Scientist: The target is thioredoxin from Eubacteriales: MAERIHAGDFDSKVLADGTFALVDFYSDSCVPCKRMSPVLAELEESYAGKLYVGKVNIAYEPELVEKYEVSSAPTLVFFKDGKEIQRLTGVQKKADLEKFISENV

The starting nanobody, numbered sequentially along its chain, is: QVQLQESGGGLVQAGGSLRLSCAASGRTSNILFMGWFRQAPGKEREFVAAVIFPADSTYNADSVKGRFTISRDNAKNTVSLQMNSLKPEDTAVYYCAALALLSTADGFKLYWGQGTQVTVSS

Modelled complex:
Amino acid sequence: MAERIHAGDFDSKVLADGTFALVDFYSDSCVPCKRMSPVLAELEESYAGKLYVGKVNIAYEPELVEKYEVSSAPTLVFFKDGKEIQRLTGVQKKADLEKFISENV
Amino acid sequence: QVQLQESGGGLVQAGGSLRLSCAASGRTSNILFMGWFRQAPGKEREFVAAVIFPADSTYNADSVKGRFTISRDNAKNTVSLQMNSLKPEDTAVYYCAALALLSTADGFKLYWGQGTQVTVSS
Repeated sequence: MAERIHAGDFDSKVLADGTFALVDFYSDSCVPCKRMSPVLAELEESYAGKLYVGKVNIAYEPELVEKYEVSSAPTLVFFKDGKEIQRLTGVQKKADLEKFISENV
Repeated sequence: QVQLQESGGGLVQAGGSLRLSCAASGRTSNILFMGWFRQAPGKEREFVAAVIFPADSTYNADSVKGRFTISRDNAKNTVSLQMNSLKPEDTAVYYCAALALLSTADGFKLYWGQGTQVTVSS
């Protein structure tokens, strides 16, 4: 299950050099966001050791919402070596996410 | 849509106090948080403090912990920032912000006030 990230540990878990991360920005009131949970769990299992998978509850993270200009949920953001490299809004299929992952592992 | 109106800024000497207030109007029923950011000249905007709805949990930036207290007023669409032990480094334009859901969908928007100037003289 994807780890919940807070503003205080975001830099160390997501932005560290040598890290490839997928972050799901969600809210508890977002019905489509629930469809991402099983997809993220599968990706976390399939890419253990190669991809960090985490989630951010936007209702509880005003710093991160402002910093990353997140304007909808779900918003899925890939980070590599401390930089955002791709952003996808709305529910995503596992296969589409795997295309981006395979290009970066 | 949400409109935000700040009040309470001004000039104060170091060590003094100010209380900022922010009132939300418009479509306020789906606000997820309200809070404050600030921007000093030539610097990036930074987070100050927020109240998370509906439980009214609060968060403060480390730089203001112990000095600033954010609270939600009984009207529930107003937050206040009590700023004590002010330092010259606190000089900035303070912006109220509110994150609100757009309708019932998965969209949301961060709304901003016009800003209120706080100046702390040494």

Colleague: All structures and outcomes here come from computation, not from measurement.

Scientist: The nanobody's Phe33, in CDR1, touches target Ala59 and Pro62. Its Phe108, in CDR3, contacts target Ile58 and Val70 through Ala73, with a backbone hydrogen bond to Ser71. Assume isoleucine in place of Phe33 and asparagine in place of Phe108. Is binding predicted to drop?

Colleague: Yes, sharply, and no reliable pose emerges. Losing both rings probably removes important packing, though their effects can't be separated. The starting design remains the template, our best so far.

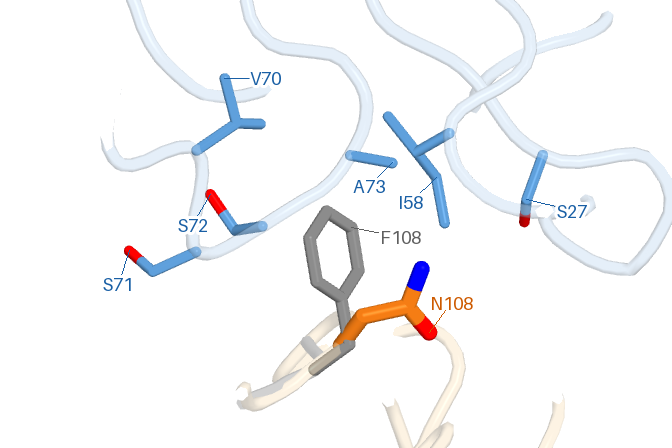
Asparagine in place of Phe108, overlaid on the earlier pose near target Ile58 and Val70 through Ala73, with the old side chain gray, the new orange and the target blue. Each close-up shows one of several predicted models, with close polar atoms joined by dashes; the text follows the consensus of the predictions, so the two can differ.

Scientist: With only tryptophan in place of Phe33, does the design bind more or less avidly than the template?

Colleague: More avidly, by prediction, so it becomes the template. Trp33 keeps target Ala59 and Pro62, reaches Val65 and hydrogen-bonds to Ile58's backbone. The larger ring and its NH donor seem to suit this patch. Nanobody Ile52 also gains Pro62, while Phe108 loses its Ser71 bond.

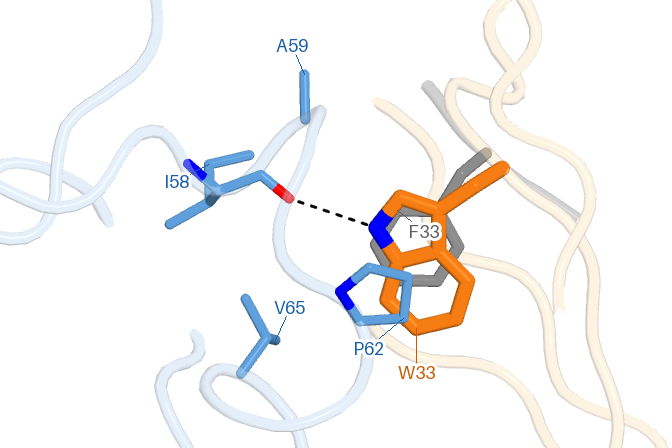
Tryptophan in place of Phe33, beside target Ile58, Ala59, Pro62 and Val65.

Scientist: What happens to binding with glycine in place of that Trp33?

Colleague: Predicted binding falls steeply, with no dependable pose. Glycine has no side chain to supply the packing or hydrogen bond, and may loosen the loop.

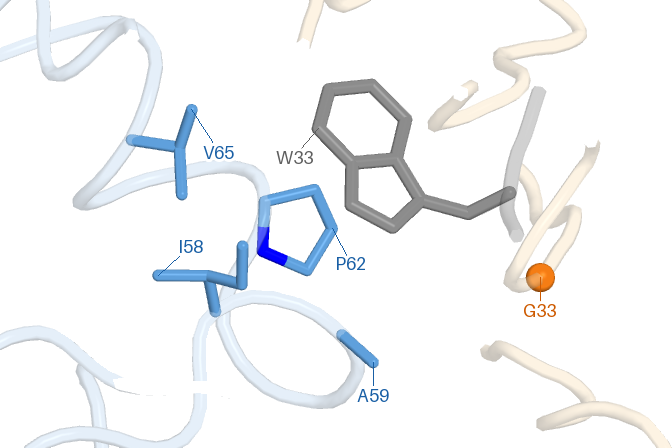
Glycine in place of Trp33, near target Ile58, Ala59, Pro62 and Val65.

Scientist: Assume valine in place of Trp33, plus tyrosine in place of Leu99, a CDR3 residue touching target Ile58. Is binding expected to drop?

Colleague: Yes, greatly, and the pose is uncertain. Valine is probably too short to replace tryptophan, but the tyrosine may contribute too.

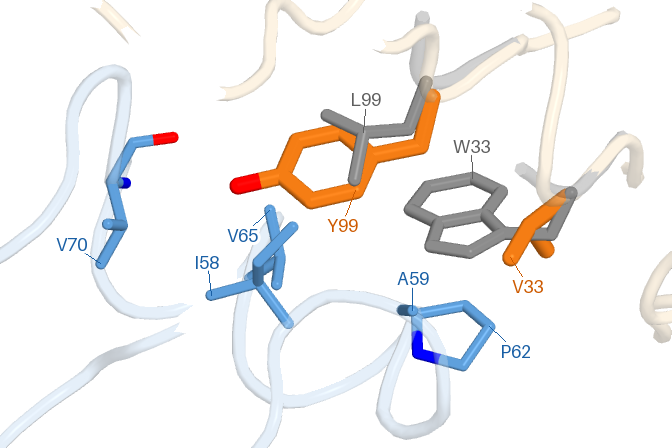
Valine in place of Trp33 and tyrosine in place of Leu99, overlaid on the earlier pose near target Ile58, Pro62 and Val65.

Scientist: Leu110 in CDR3 rests against target Glu66. Is binding more or less avid with proline in place of Leu110?

Colleague: Far less avid in the prediction. Pro110 makes no consistent target contact, and its rigid ring, lacking a backbone NH, may distort CDR3.

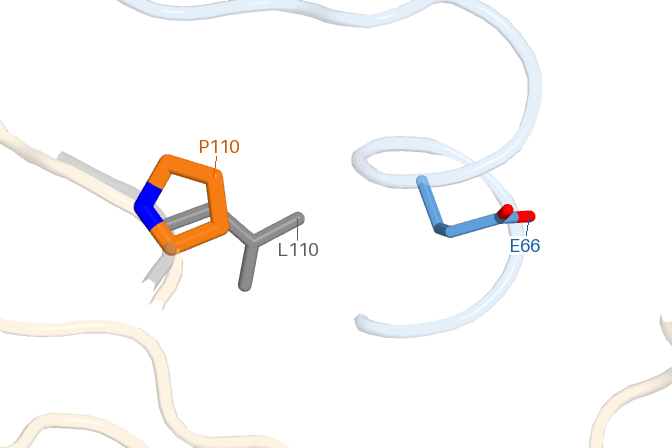
Proline in place of Leu110, near target Glu66.

Scientist: Those two leucines touch target Ile58 and Glu66. What happens with tyrosine in place of both Leu99 and Leu110?

Colleague: Predicted binding decreases greatly. Tyr99 touches target Ile58 and Val65 and hydrogen-bonds to Val70's backbone; Tyr110 touches Val65 and Glu66 and bonds to Glu66's backbone. Elsewhere the nanobody gains bonds to Glu63 and Ser71 but loses packing on Pro32 and Val70. These contacts don't explain so large a fall.

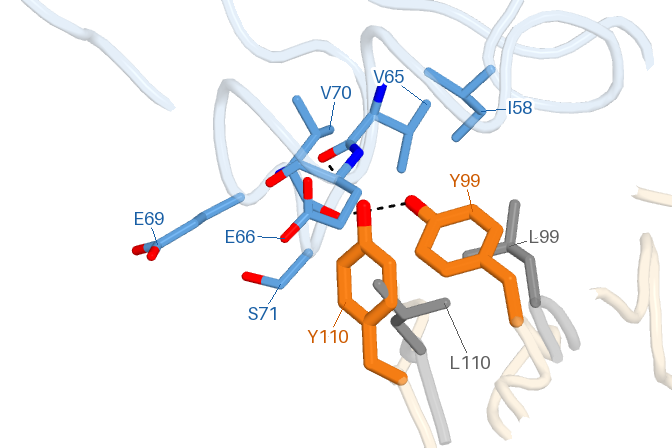
Tyrosine in place of Leu99 and Leu110, beside target Ile58, Val65, Glu66 and Val70.

Scientist: Leu32 in CDR1 sits against target Ala59. Assume tyrosine in place of Leu32. Is binding predicted to drop?

Colleague: Yes, it drops. Tyr32 keeps Ala59 and hydrogen-bonds to target Ser29, but nanobody Asp106 loses its contact with target Pro32 and its backbone bond to Ala73. The bulkier ring may shift how CDR3 sits.

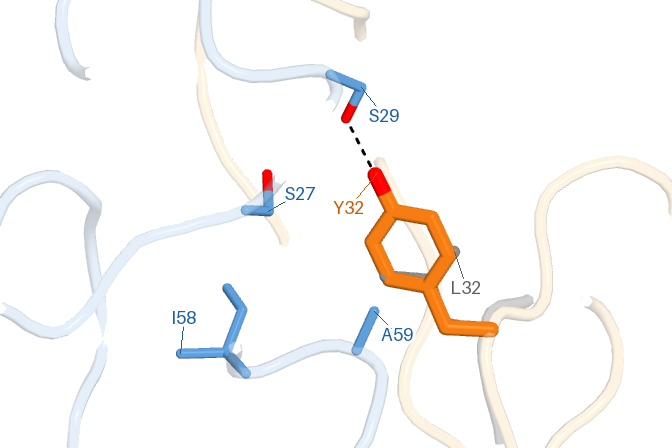
Tyrosine in place of Leu32, near target Ser29 and Ala59.

Scientist: In CDR2, Ile52 contacts target Tyr60 and Pro62, and Ala55 grazes Tyr60. Is binding more or less avid with asparagine in place of Ile52 and leucine in place of Ala55?

Colleague: Less avid, as modelled. Both new residues touch Tyr60, and Asn52 hydrogen-bonds to target Ala59's backbone, but its Pro62 contact is gone. Lost nonpolar packing could be the cost, though neither mutation is isolated.

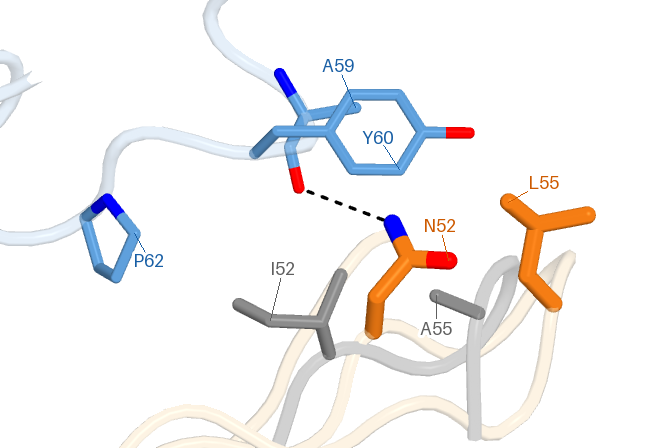
Asparagine in place of Ile52 and leucine in place of Ala55, beside target Ala59, Tyr60 and Pro62.

Scientist: Leu101 in CDR3 only brushes target Ser29. What happens with isoleucine in place of Leu101?

Colleague: Predicted binding stays about level, and the template is unchanged. Ile101 is just as peripheral, so a similar side chain probably matters little.

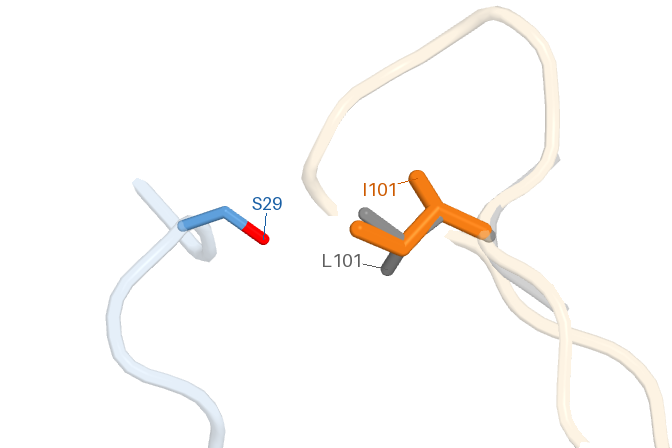
Isoleucine in place of Leu101, near target Ser29.

Scientist: Assume proline in place of Leu32, the neighbor of target Ala59. Is binding expected to drop?

Colleague: Yes, severely, with no trustworthy pose. Proline may bend CDR1 and misplace the adjacent Trp33.

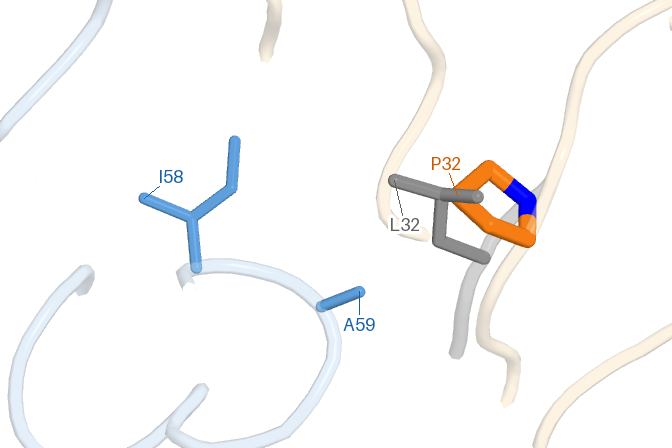
Proline in place of Leu32, near target Ile58 and Ala59.

Scientist: Leu99 still contacts target Ile58. Is binding more or less avid with phenylalanine in place of Leu99?

Colleague: More avid, by prediction, and this becomes the template. Phe99 spans target Ile58 and Val65, while nanobody Phe108 regains its Ser71 bond and gives up Val70. A larger nonpolar ring plausibly covers this patch better. Tyrosine reached both residues too, but only appeared alongside other mutations, so its hydroxyl can't be blamed.

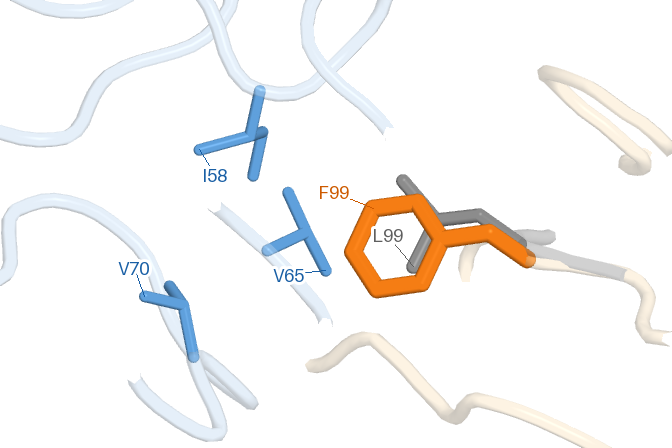
Phenylalanine in place of Leu99, beside target Ile58, Val65 and Val70.

Scientist: Phe108 now touches target Ile58, Ser71, Ser72 and Ala73. What happens with valine in place of Phe108?

Colleague: Predicted binding decreases. Val108 keeps the Ser71 backbone bond and picks up target Val70, but loses Ala73. It probably fills the site less fully than a ring.

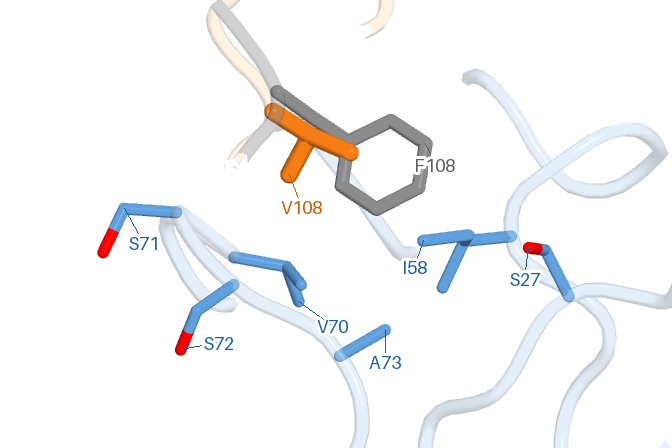
Valine in place of Phe108, near target Ile58 and Val70 through Ala73.

Scientist: In CDR2, Ala50 touches target Pro62, and Ile52 touches Tyr60 and Pro62. Assume aspartate in place of Ala50 and methionine in place of Ile52. Is binding predicted to drop?

Colleague: Yes, steeply, leaving no credible pose. A charge against Pro62, near the target's acidic Glu61 and Glu63, may be costly, but methionine could share responsibility.

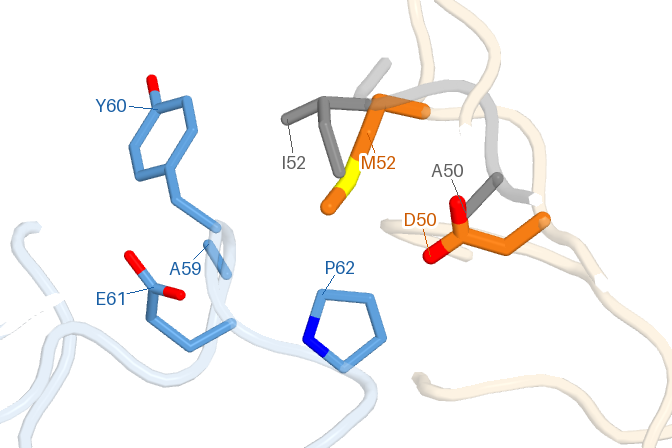
Aspartate in place of Ala50 and methionine in place of Ile52, near target Tyr60, Glu61 and Pro62.

Scientist: Leu32 still rests on target Ala59. In this template with Phe99, does tyrosine in place of Leu32 make binding more or less avid?

Colleague: Much less avid in the prediction. Tyr32 again touches Ala59 and bonds to target Ser29, and this time no contact is lost, so the contacts leave the penalty unexplained.

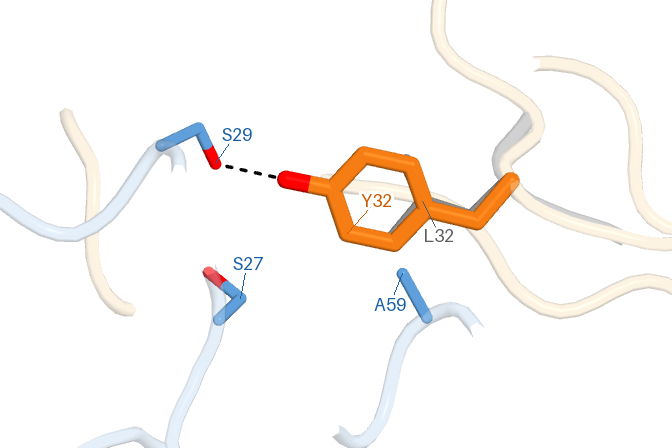
Tyrosine in place of Leu32, near target Ser27, Ser29 and Ala59.

Scientist: What happens with tyrosine in place of Phe108, against target Ile58 and Ser71 through Ala73?

Colleague: Predicted binding holds roughly steady, so the template keeps phenylalanine. Tyr108 preserves those contacts and adds a hydrogen bond to target Ser27. The ring seems to matter most; the bond may only repay the cost of taking the hydroxyl out of water.

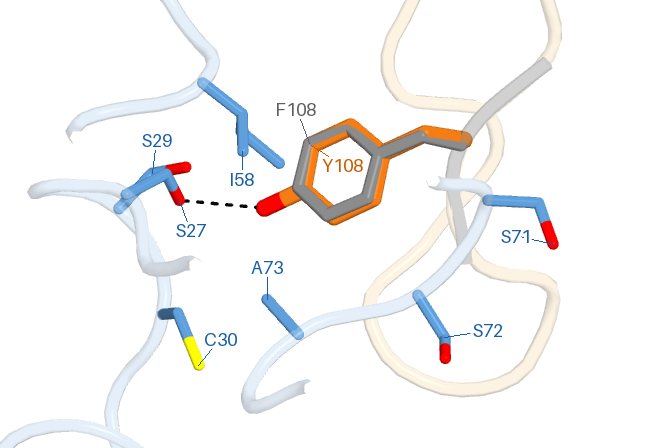
Tyrosine in place of Phe108, beside target Ser27, Ile58 and Ser71 through Ala73.

Scientist: Pro54 in CDR2 skims target Tyr60, and Gly107 in CDR3 skims Ser71. Assume isoleucine in place of Pro54 and arginine in place of Gly107. Is binding expected to drop?

Colleague: No, it's predicted to rise, and both mutations enter the template. Ile54 settles against Tyr60, while Arg107 only grazes target Ser71 and Ser72. Added nonpolar packing is a plausible reason, but neither mutation can be credited alone.

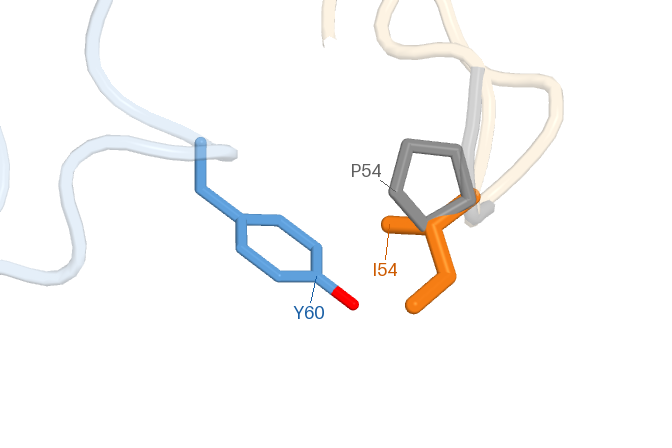
Isoleucine in place of Pro54, beside target Tyr60.

Scientist: Phe99 covers target Ile58 and Val65, and Phe108 covers Ile58 and Ser71 through Ala73. Is binding more or less avid with arginine in place of Phe99 and asparagine in place of Phe108?

Colleague: Far less avid, as computed. Arg99 touches Val65 and forms a salt bridge with target Glu66, while Asn108 retains only Ser71. Nanobody Trp33 shifts toward Glu66, losing Ile58, Ala59 and Val65. All three positions let go of Ile58, a loss the salt bridge apparently can't offset.

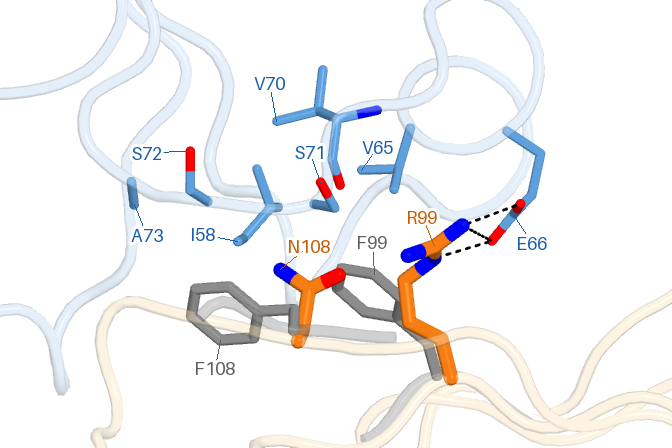
Arginine in place of Phe99 and asparagine in place of Phe108, near target Ile58, Val65, Glu66 and Ser71.

Scientist: Which design is best overall?

Colleague: The template carrying Trp33, Ile54, Phe99 and Arg107, predicted to bind far better than the start, with a confidently modelled interface: QVQLQESGGGLVQAGGSLRLSCAASGRTSNILWMGWFRQAPGKEREFVAAVIFIADSTYNADSVKGRFTISRDNAKNTVSLQMNSLKPEDTAVYYCAAFALLSTADRFKLYWGQGTQVTVSS

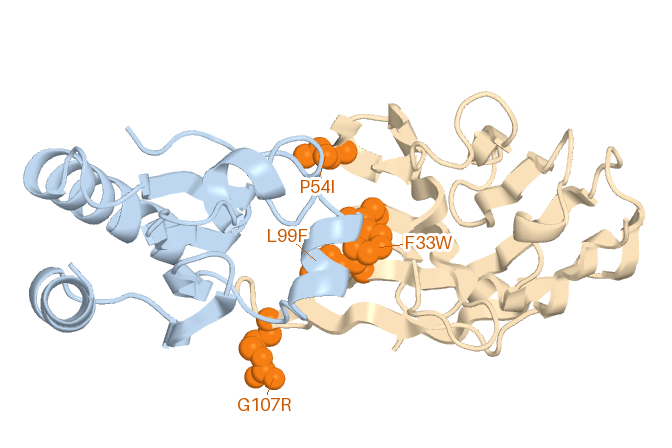
The final complex, with the target pale blue, the nanobody pale orange and side chains that differ from the start as orange spheres.

Scientist: What does this target want from a binder?

Colleague: The predictions favor aromatic rings around the target's Ile58, Pro62 and Val65: on the nanobody, tryptophan at 33, phenylalanine at 99, and phenylalanine or tyrosine at 108. They favor leucine at 32 and 110, and nonpolar CDR2 residues, Ala50, Ile52 and possibly Ile54, along target Tyr60 and Pro62.

The best design also keeps CDR3 backbone bonds to target Ser71 and Ala73. Its framework Phe47 meets target Pro62 and Glu63, while Phe37, Trp112 and a salt bridge from Arg45 engage Glu66, though these framework positions were never varied.

The predictions disfavor shrinking the aromatic anchors, proline at 32 or 110, tyrosine at 32, and combinations that put polar or charged groups on the nonpolar patch. An extra hydrogen bond or salt bridge does not by itself mean better predicted binding.